Interviewer: The target is a bacterial NADAR domain-containing protein: MGRAVRGFDDAAWKHAAFDLVVQGNLAKFSQHAAMGEFLLRTGEQVLVEASPYDAIWGIGMAASHADAREPARWRGQNLLGFALMAVRDRLRAG

The starting binder is a nanobody, numbered sequentially along its chain: QVQLQESGGGLVQAGGSLRLSCAASGTDLSYYYVGWYRQAPGKERELVAGIDTGGSTFYADSVKSRFTISRDNAKNTVYLQMNSLKPEDTAVYYCAAVSVYRPPSLYWGQGTQVTVSS

Co-folded model of the target and the binder:
């Protein structure tokens, strides 16, 4: 029986979800050259999902928030941003 | 409540085919990344195939060209077609549904056994 992740081991949840999201985006960015090129052009920039309502995949604040440019002050883990940076690294390597 | 139910597992001869189904209730899978994972005894669970919300698919190298993931949103079901099965494909297969939107969520099925005999 399937169930929502609540009160479970956060590390196992994040690992499974992070891997699936990374692999899905790798496929998408690899299959659409313009998207892949755009992602590669971001170079070494830290990619940020500015979502005020999502502290897991986003930073827990809007892009307009003064602290959005200060990772130490984020209210979320930015896992989508990190997933996209992992995709960027994979595309760069080949 | 959200539930994922895998089905379609069983015993099959090497070279044969099976189709696994992951049927969801209590939610709409079209808003989820869906992945098929497998775990053989004594090994770590590995992601073998996935499909994103837009229908883009991806596969582990070990199953590429032999397995096909698809979704049927009208039936709220994701399928894994497994062809040219090998003994090393023997495992319990699980589906997982991941939403990265609000609220973020992860659901797992209970698993279905696939056994490939030589």
């Amino acid at each position: 029986m399937g169930r929502a992740v609540r009160g479970f081991d956060d590390a196992a949840w994040k690992h499974a979800a992070f891997d699936l999201v990374v692999q899905g985006n790798l496929a998408k960015f690899s299959q659409h050259a313009a998207m892949g090129e755009f992602l590669l052009r971001t170079g070494e920039q830290v990619l940020v999902e500015a979502s005020p309502y999502d502290a897991i995949w986003g930073i827990g604040m809007a892009a307009s928030h003064a602290d959005a440019r200060e990772p130490a002050r984020w209210r979320g883990q930015n896992l989508l941003g990190f997933a996209l940076m992992a995709v960027r690294d994979r595309l760069r390597a080949g | 409540q959200v539930q994922l139910q895998e089905s379609g597992g069983g015993l099959v001869q090497a070279g044969g085919s099976l189709r696994l189904s992951c049927a969801a209730s209590g939610t709409d899978l079209s808003y989820y990344y869906v992945g098929w994972y497998r775990q053989a005894p004594g090994k770590e669970r590995e992601l073998v195939a996935g499909i994103d919300t837009g229908g883009s698919t991806f596969y582990a190298d070990s199953v590429k060209s032999r397995f096909t993931i698809s979704r049927d949103n009208a039936k709220n079901t994701v399928y894994l077609q497994m062809n040219s099965l090998k003994p090393e494909d023997t495992a319990v297969y699980y589906c997982a549904a991941v939403s990265v939107y609000r609220p973020p969520s992860l659901y797992w099925g209970q698993g279905t056994q696939v056994t490939v005999s030589s």

What is the site like?

Designer: It includes a helical stretch from target A12 to Q31, plus L80 and loops around F8 and W57. The starting nanobody has no reliable pose. Every structure and binding verdict here is computed, not measured.

Interviewer: With T57H in CDR2 and V100I in CDR3, is binding tightened or loosened?

Designer: Tightened, by the predictions. A pose emerges, with I100 against target W57 and L80, while H57 only grazes target A27 and Q31. The larger isoleucine plausibly suits that hydrophobic patch, though neither mutation is tested alone. This becomes the template.

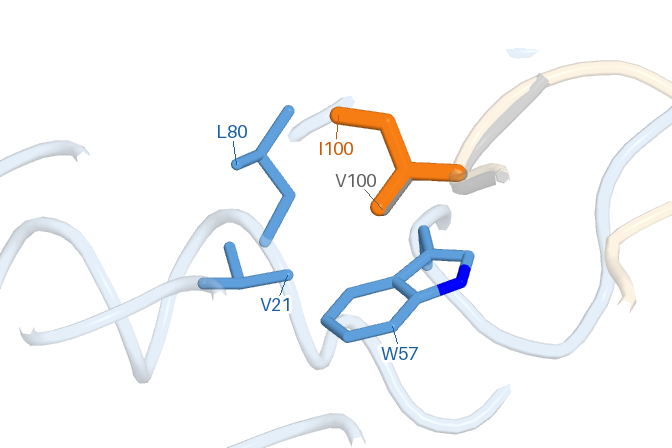
V100I beside target V21, W57 and L80, with the old side chain gray, the new one orange and target residues blue. Throughout, dashed lines are the polar contacts of just the one model drawn; a bond that most other predictions lack is treated as absent in the text.

Interviewer: Would Y33F in CDR1 and F58P in CDR2 make a stronger or weaker binder?

Designer: Much weaker, as modelled, with no dependable pose. Y33 rests on target L20 and V21 and hydrogen-bonds to N25, while F58 covers target L20, Q23 and G24. Phenylalanine lacks tyrosine's hydroxyl, and proline removes an aromatic face and constrains the backbone. Either could be responsible.

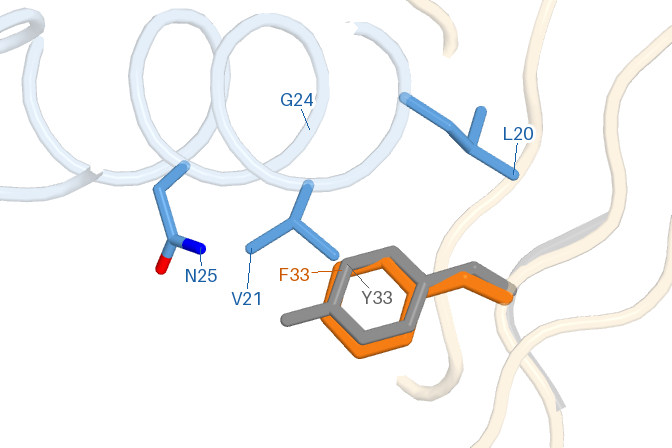
Y33F with target L20, V21, G24 and N25.

Interviewer: Should V34T in CDR1, with V98H and R102K in CDR3, be avoided?

Designer: Yes, predicted binding drops sharply and the pose becomes uncertain. V34 only brushes target L20 and R102 has no stable contact, but V98 sits against target A17 and L20. A bulkier, polar histidine there is my suspect, though the mutations come together.

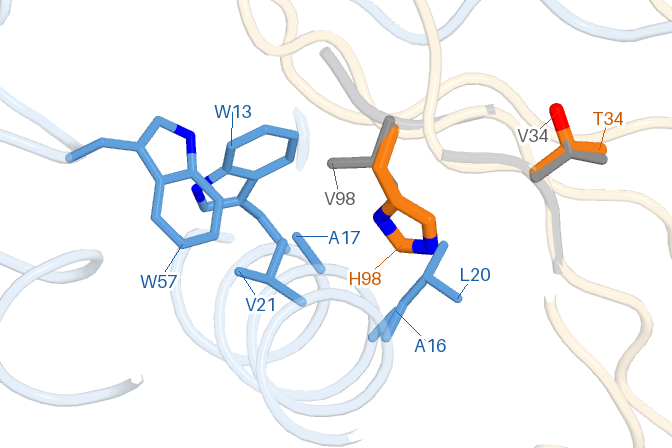
V98H and V34T laid onto the template's pose, near target A17, L20, V21 and W57.

Interviewer: Do D52N and G54D in CDR2, with Y101G in CDR3, tighten or loosen binding?

Designer: They tighten it greatly, going by the model. Where D52 grazed target G24 and K28, N52 lies against G24 and hydrogen-bonds to its backbone. An amide can donate a hydrogen bond, which a carboxylate cannot. Positions 54 and 101 had no lasting contacts; now binder D54 brushes target K28, and G101's backbone bonds to target D54. I100 also reaches target V21, and L106 forms a backbone bond with target V5. All three mutations join the template and share the credit.

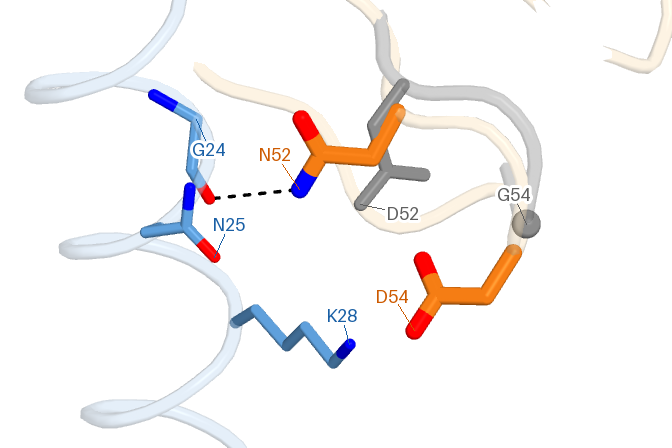
D52N and G54D with target G24, N25 and K28.

Interviewer: Is a mutant with G50S in CDR2 and L106K in CDR3 stronger or weaker?

Designer: Far weaker in the prediction. Position 50 skims target L20 either way. K106 keeps leucine's contact with target W13 but loses the backbone bond to V5. The pose shifts, costing contacts from F58 and framework L47 despite gains elsewhere. A charge may sit badly at 106, though G50S could contribute.

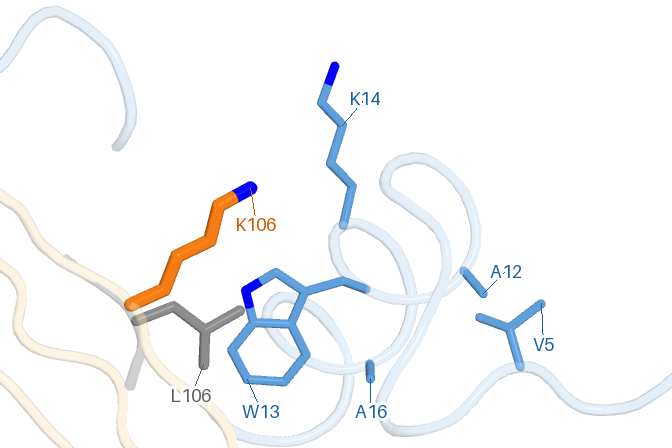
L106K with target V5, W13 and K14.

Interviewer: Should we avoid combining G35D in CDR1 with F58L and I100R?

Designer: Yes, computed binding falls steeply, leaving no trustworthy pose. Aspartate adds charge where glycine skims target L20, leucine replaces the ring over target L20, Q23 and G24, and arginine replaces the isoleucine against target V21, W57 and L80. Any of these could spoil hydrophobic packing.

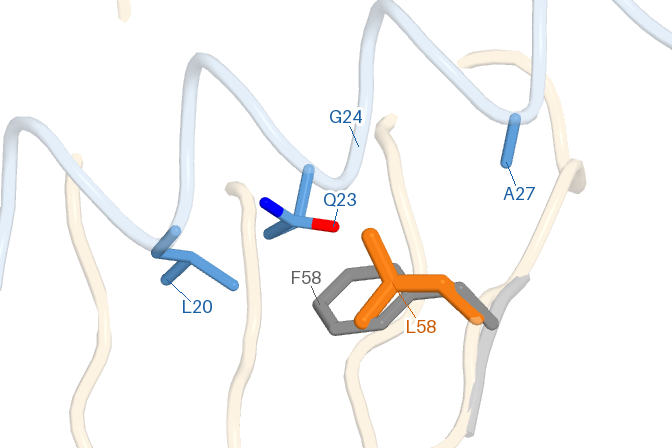
F58L laid onto the template's pose, with target L20, Q23, G24 and A27.

Interviewer: Does V98Y alone tighten or loosen binding?

Designer: It is predicted to loosen it severely, and no clear pose survives. V98 nestles against target A17, L20 and W57. I infer there is too little room for a ring, which also fits the histidine mutant.

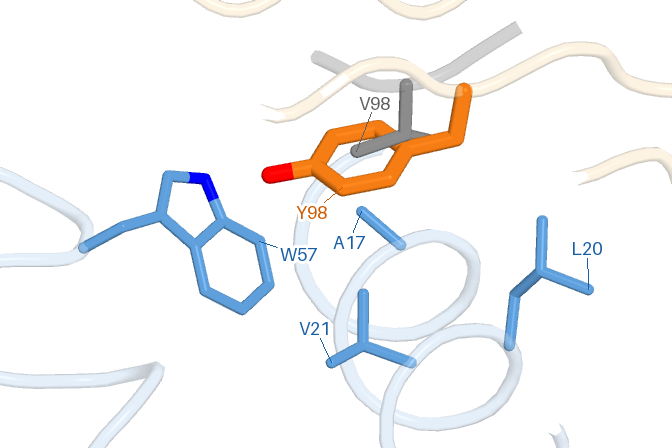
V98Y with target A17, L20, V21 and W57.

Interviewer: Would you call Y107M in CDR3 stronger or weaker?

Designer: Stronger, as computed. Y107 leans on target A4, whereas M107 has no persistent contact, so the benefit seems indirect. Binder Y37, Y94 and A96 all gain contact with target W13. V98 leaves target L20, and the backbone bonds from L106 to target V5 and W108 to target R3 disappear. Perhaps losing the ring lets the nanobody settle around W13. This is the new template.

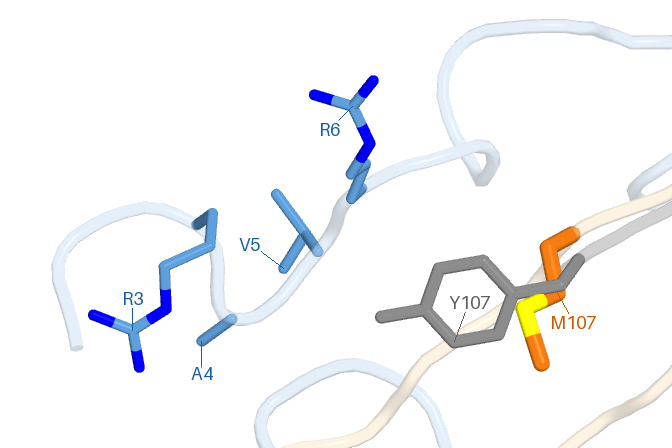
Y107M with target R3, A4, V5 and R6.

Interviewer: Should G35D be avoided on its own?

Designer: Yes, modelled binding plunges and the pose is unresolved. Glycine only just meets target L20, so aspartate probably forces bulk and charge into a tight spot. That might also suffice to explain the earlier mutant containing it.

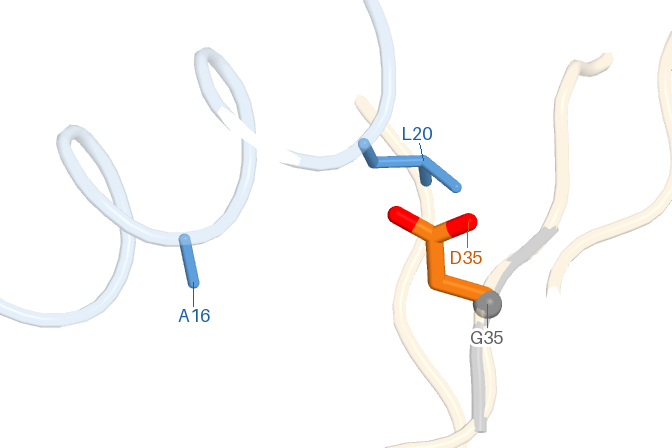
G35D laid onto the template's pose, with target A16 and L20.

Interviewer: With G101K, is binding tightened or loosened?

Designer: Loosened a great deal, by the look of the prediction. Lysine might seem a good partner for target D54, but it makes no lasting contact and forfeits glycine's backbone bond. I100 loses target V21, and P104 moves from target I56 to W57. The loop may need a shape that glycine adopts more easily.

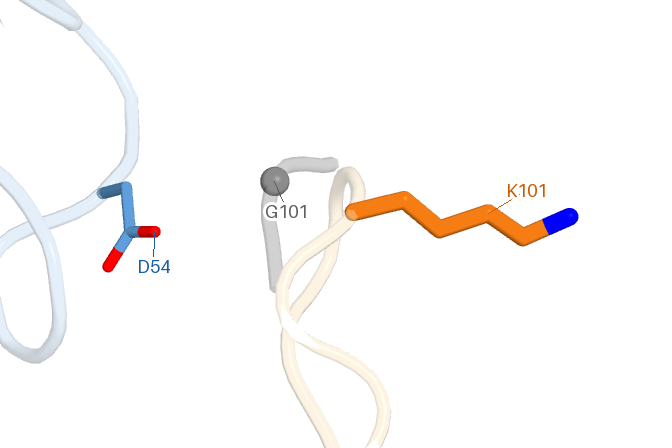
G101K with target D54.

Interviewer: Do F58M and G101E give a stronger or weaker binder?

Designer: A much weaker one is expected. M58 keeps only target Q23, dropping L20 and G24, and E101 loses the bond to target D54. The pose shifts, adding some contacts but pulling Y37, Y94 and A96 off target W13. Both charges at 101 lose that bond, consistent with a need for glycine, although F58M may also hurt.

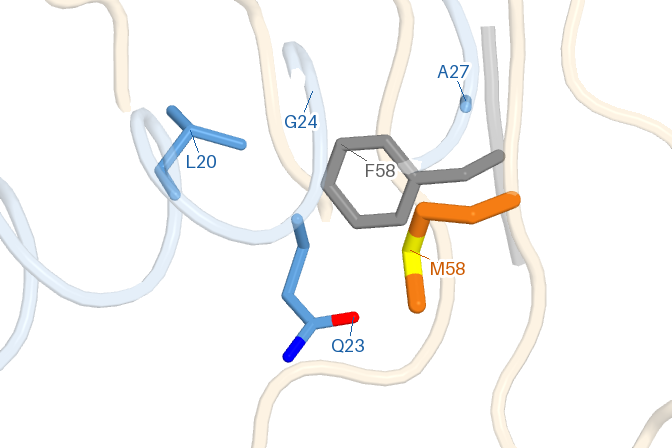
F58M with target L20, Q23, G24 and A27.

Interviewer: Should F58Q, with P103Y and P104N in CDR3, be avoided?

Designer: Yes, predicted binding drops heavily, without a credible pose. Besides losing F58's ring, the mutant replaces P103, which meets target M1, and P104, which meets target F8, D54 and I56. The prolines may stiffen the loop as well as pack, but their share is unknown.

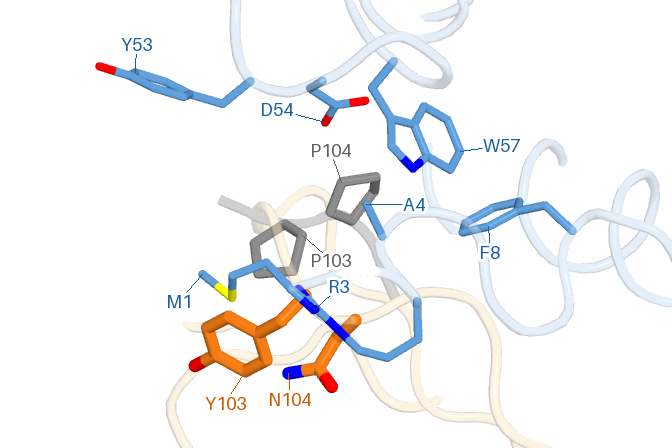
P104N and P103Y laid onto the template's pose, with target M1, F8, Y53 and D54.

Interviewer: Do Y33W, N52H and R102L tighten or loosen binding?

Designer: They loosen it drastically in the model, and no pose is convincing. In the template, Y33 bonds to target N25, N52 bonds to target G24, and R102 lies against target Y53. Larger rings may crowd the helix, and leucine lacks arginine's reach, but I cannot separate the effects.

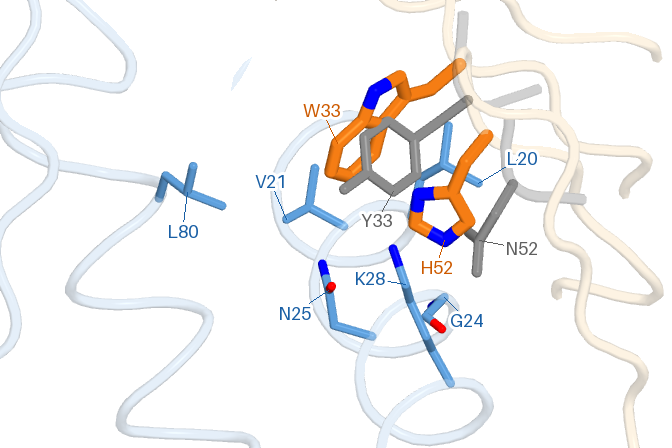
Y33W and N52H with target L20, V21, G24 and N25.

Interviewer: Would D54Q and S56V in CDR2, with L106Y, be stronger or weaker?

Designer: Weaker, by prediction. Q54 still skims target K28, and V56 rests on target A27 where serine grazed K28 and Q31. L106 in this template has a backbone bond to target R6 and touches G7, F8, W13 and A17. Tyrosine keeps only A17, reaching target K14, I56 and W57 instead, while W108 loses target G7. That rearrangement may outweigh the new contacts, though L106Y is not isolated.

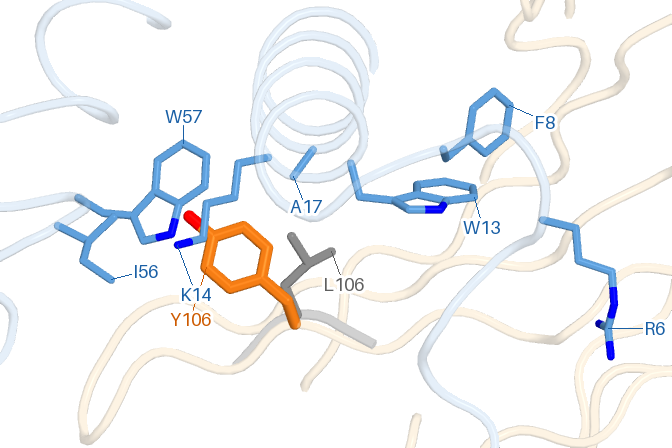
L106Y with target R6, F8, W13, K14, A17, I56 and W57.

Interviewer: Should H57T, with S99D and S105G in CDR3, be avoided?

Designer: Yes, computed binding falls a long way. All three positions touch the target only lightly, before and after, so their own contacts explain little. Despite gains elsewhere, I100 loses target V21 and G101 loses its bond to target D54, suggesting a disturbed CDR3.

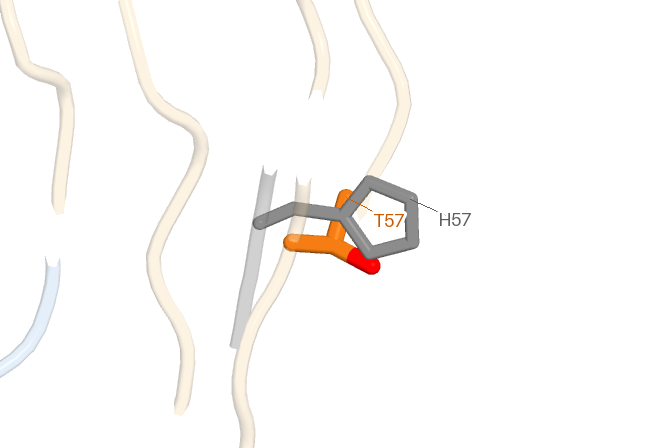
H57T, with no target residue close enough to be drawn.

Interviewer: Does N52S tighten or loosen binding?

Designer: It loosens it, according to the model. Serine still lies against target G24 but loses the backbone hydrogen bond, probably because it is too short. New contacts from binder Y33, D54 and S56 apparently do not compensate.

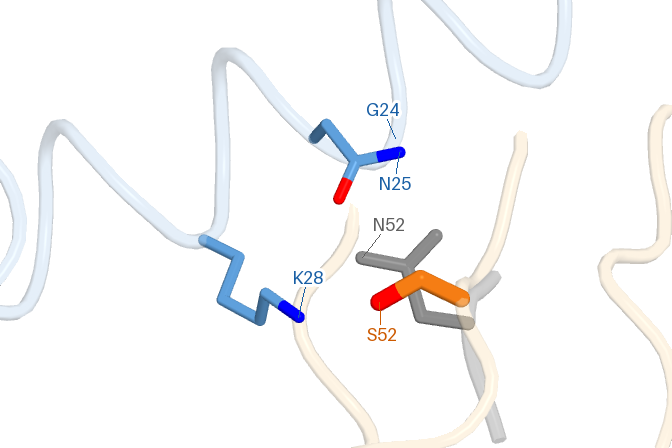
N52S with target G24, N25 and K28.

Interviewer: Which design is best overall?

Designer: The template carrying D52N, G54D, T57H, V100I, Y101G and Y107M. It has a confidently modelled interface and is predicted to bind far better than the start: QVQLQESGGGLVQAGGSLRLSCAASGTDLSYYYVGWYRQAPGKERELVAGINTDGSHFYADSVKSRFTISRDNAKNTVYLQMNSLKPEDTAVYYCAAVSIGRPPSLMWGQGTQVTVSS

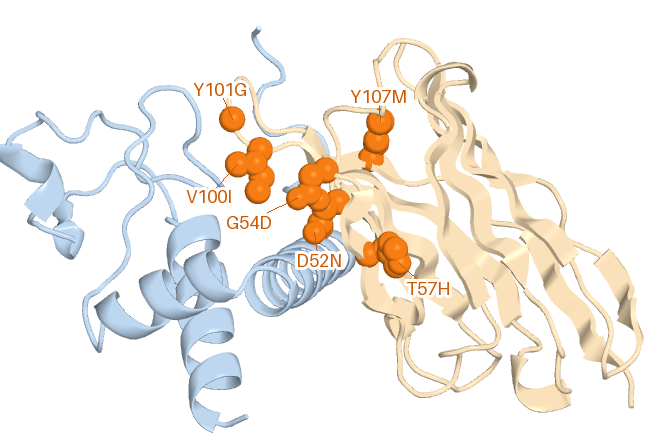
The whole final complex, with the target pale blue, the binder pale orange and side chains that differ from the start as orange spheres.

Interviewer: What does this target want from a binder?

Designer: The predictions favor hydrophobic cover along its helix, with a few well-placed hydrogen bonds. Binder Y37, R45, Y94, A96, L106 and W108 surround target W13, while Y33, L47 and F58 cover target L20. Aliphatic V98 and I100 meet target W57, and P104 and L106 meet target F8. Hydrogen bonds run from Y33 to target N25, and from Y37, N52, G101 and L106 to target A16, G24, D54 and R6, respectively.

Single mutants support glycine at 35 and 101, valine at 98, asparagine at 52, and methionine over tyrosine at 107. The case for keeping Y33, F58, I100, L106 and the prolines rests on combined mutations, so it is less certain. The predictions argue against charge at 35 or 101, a ring at 98, and a shorter side chain that gives up the hydrogen bond at 52.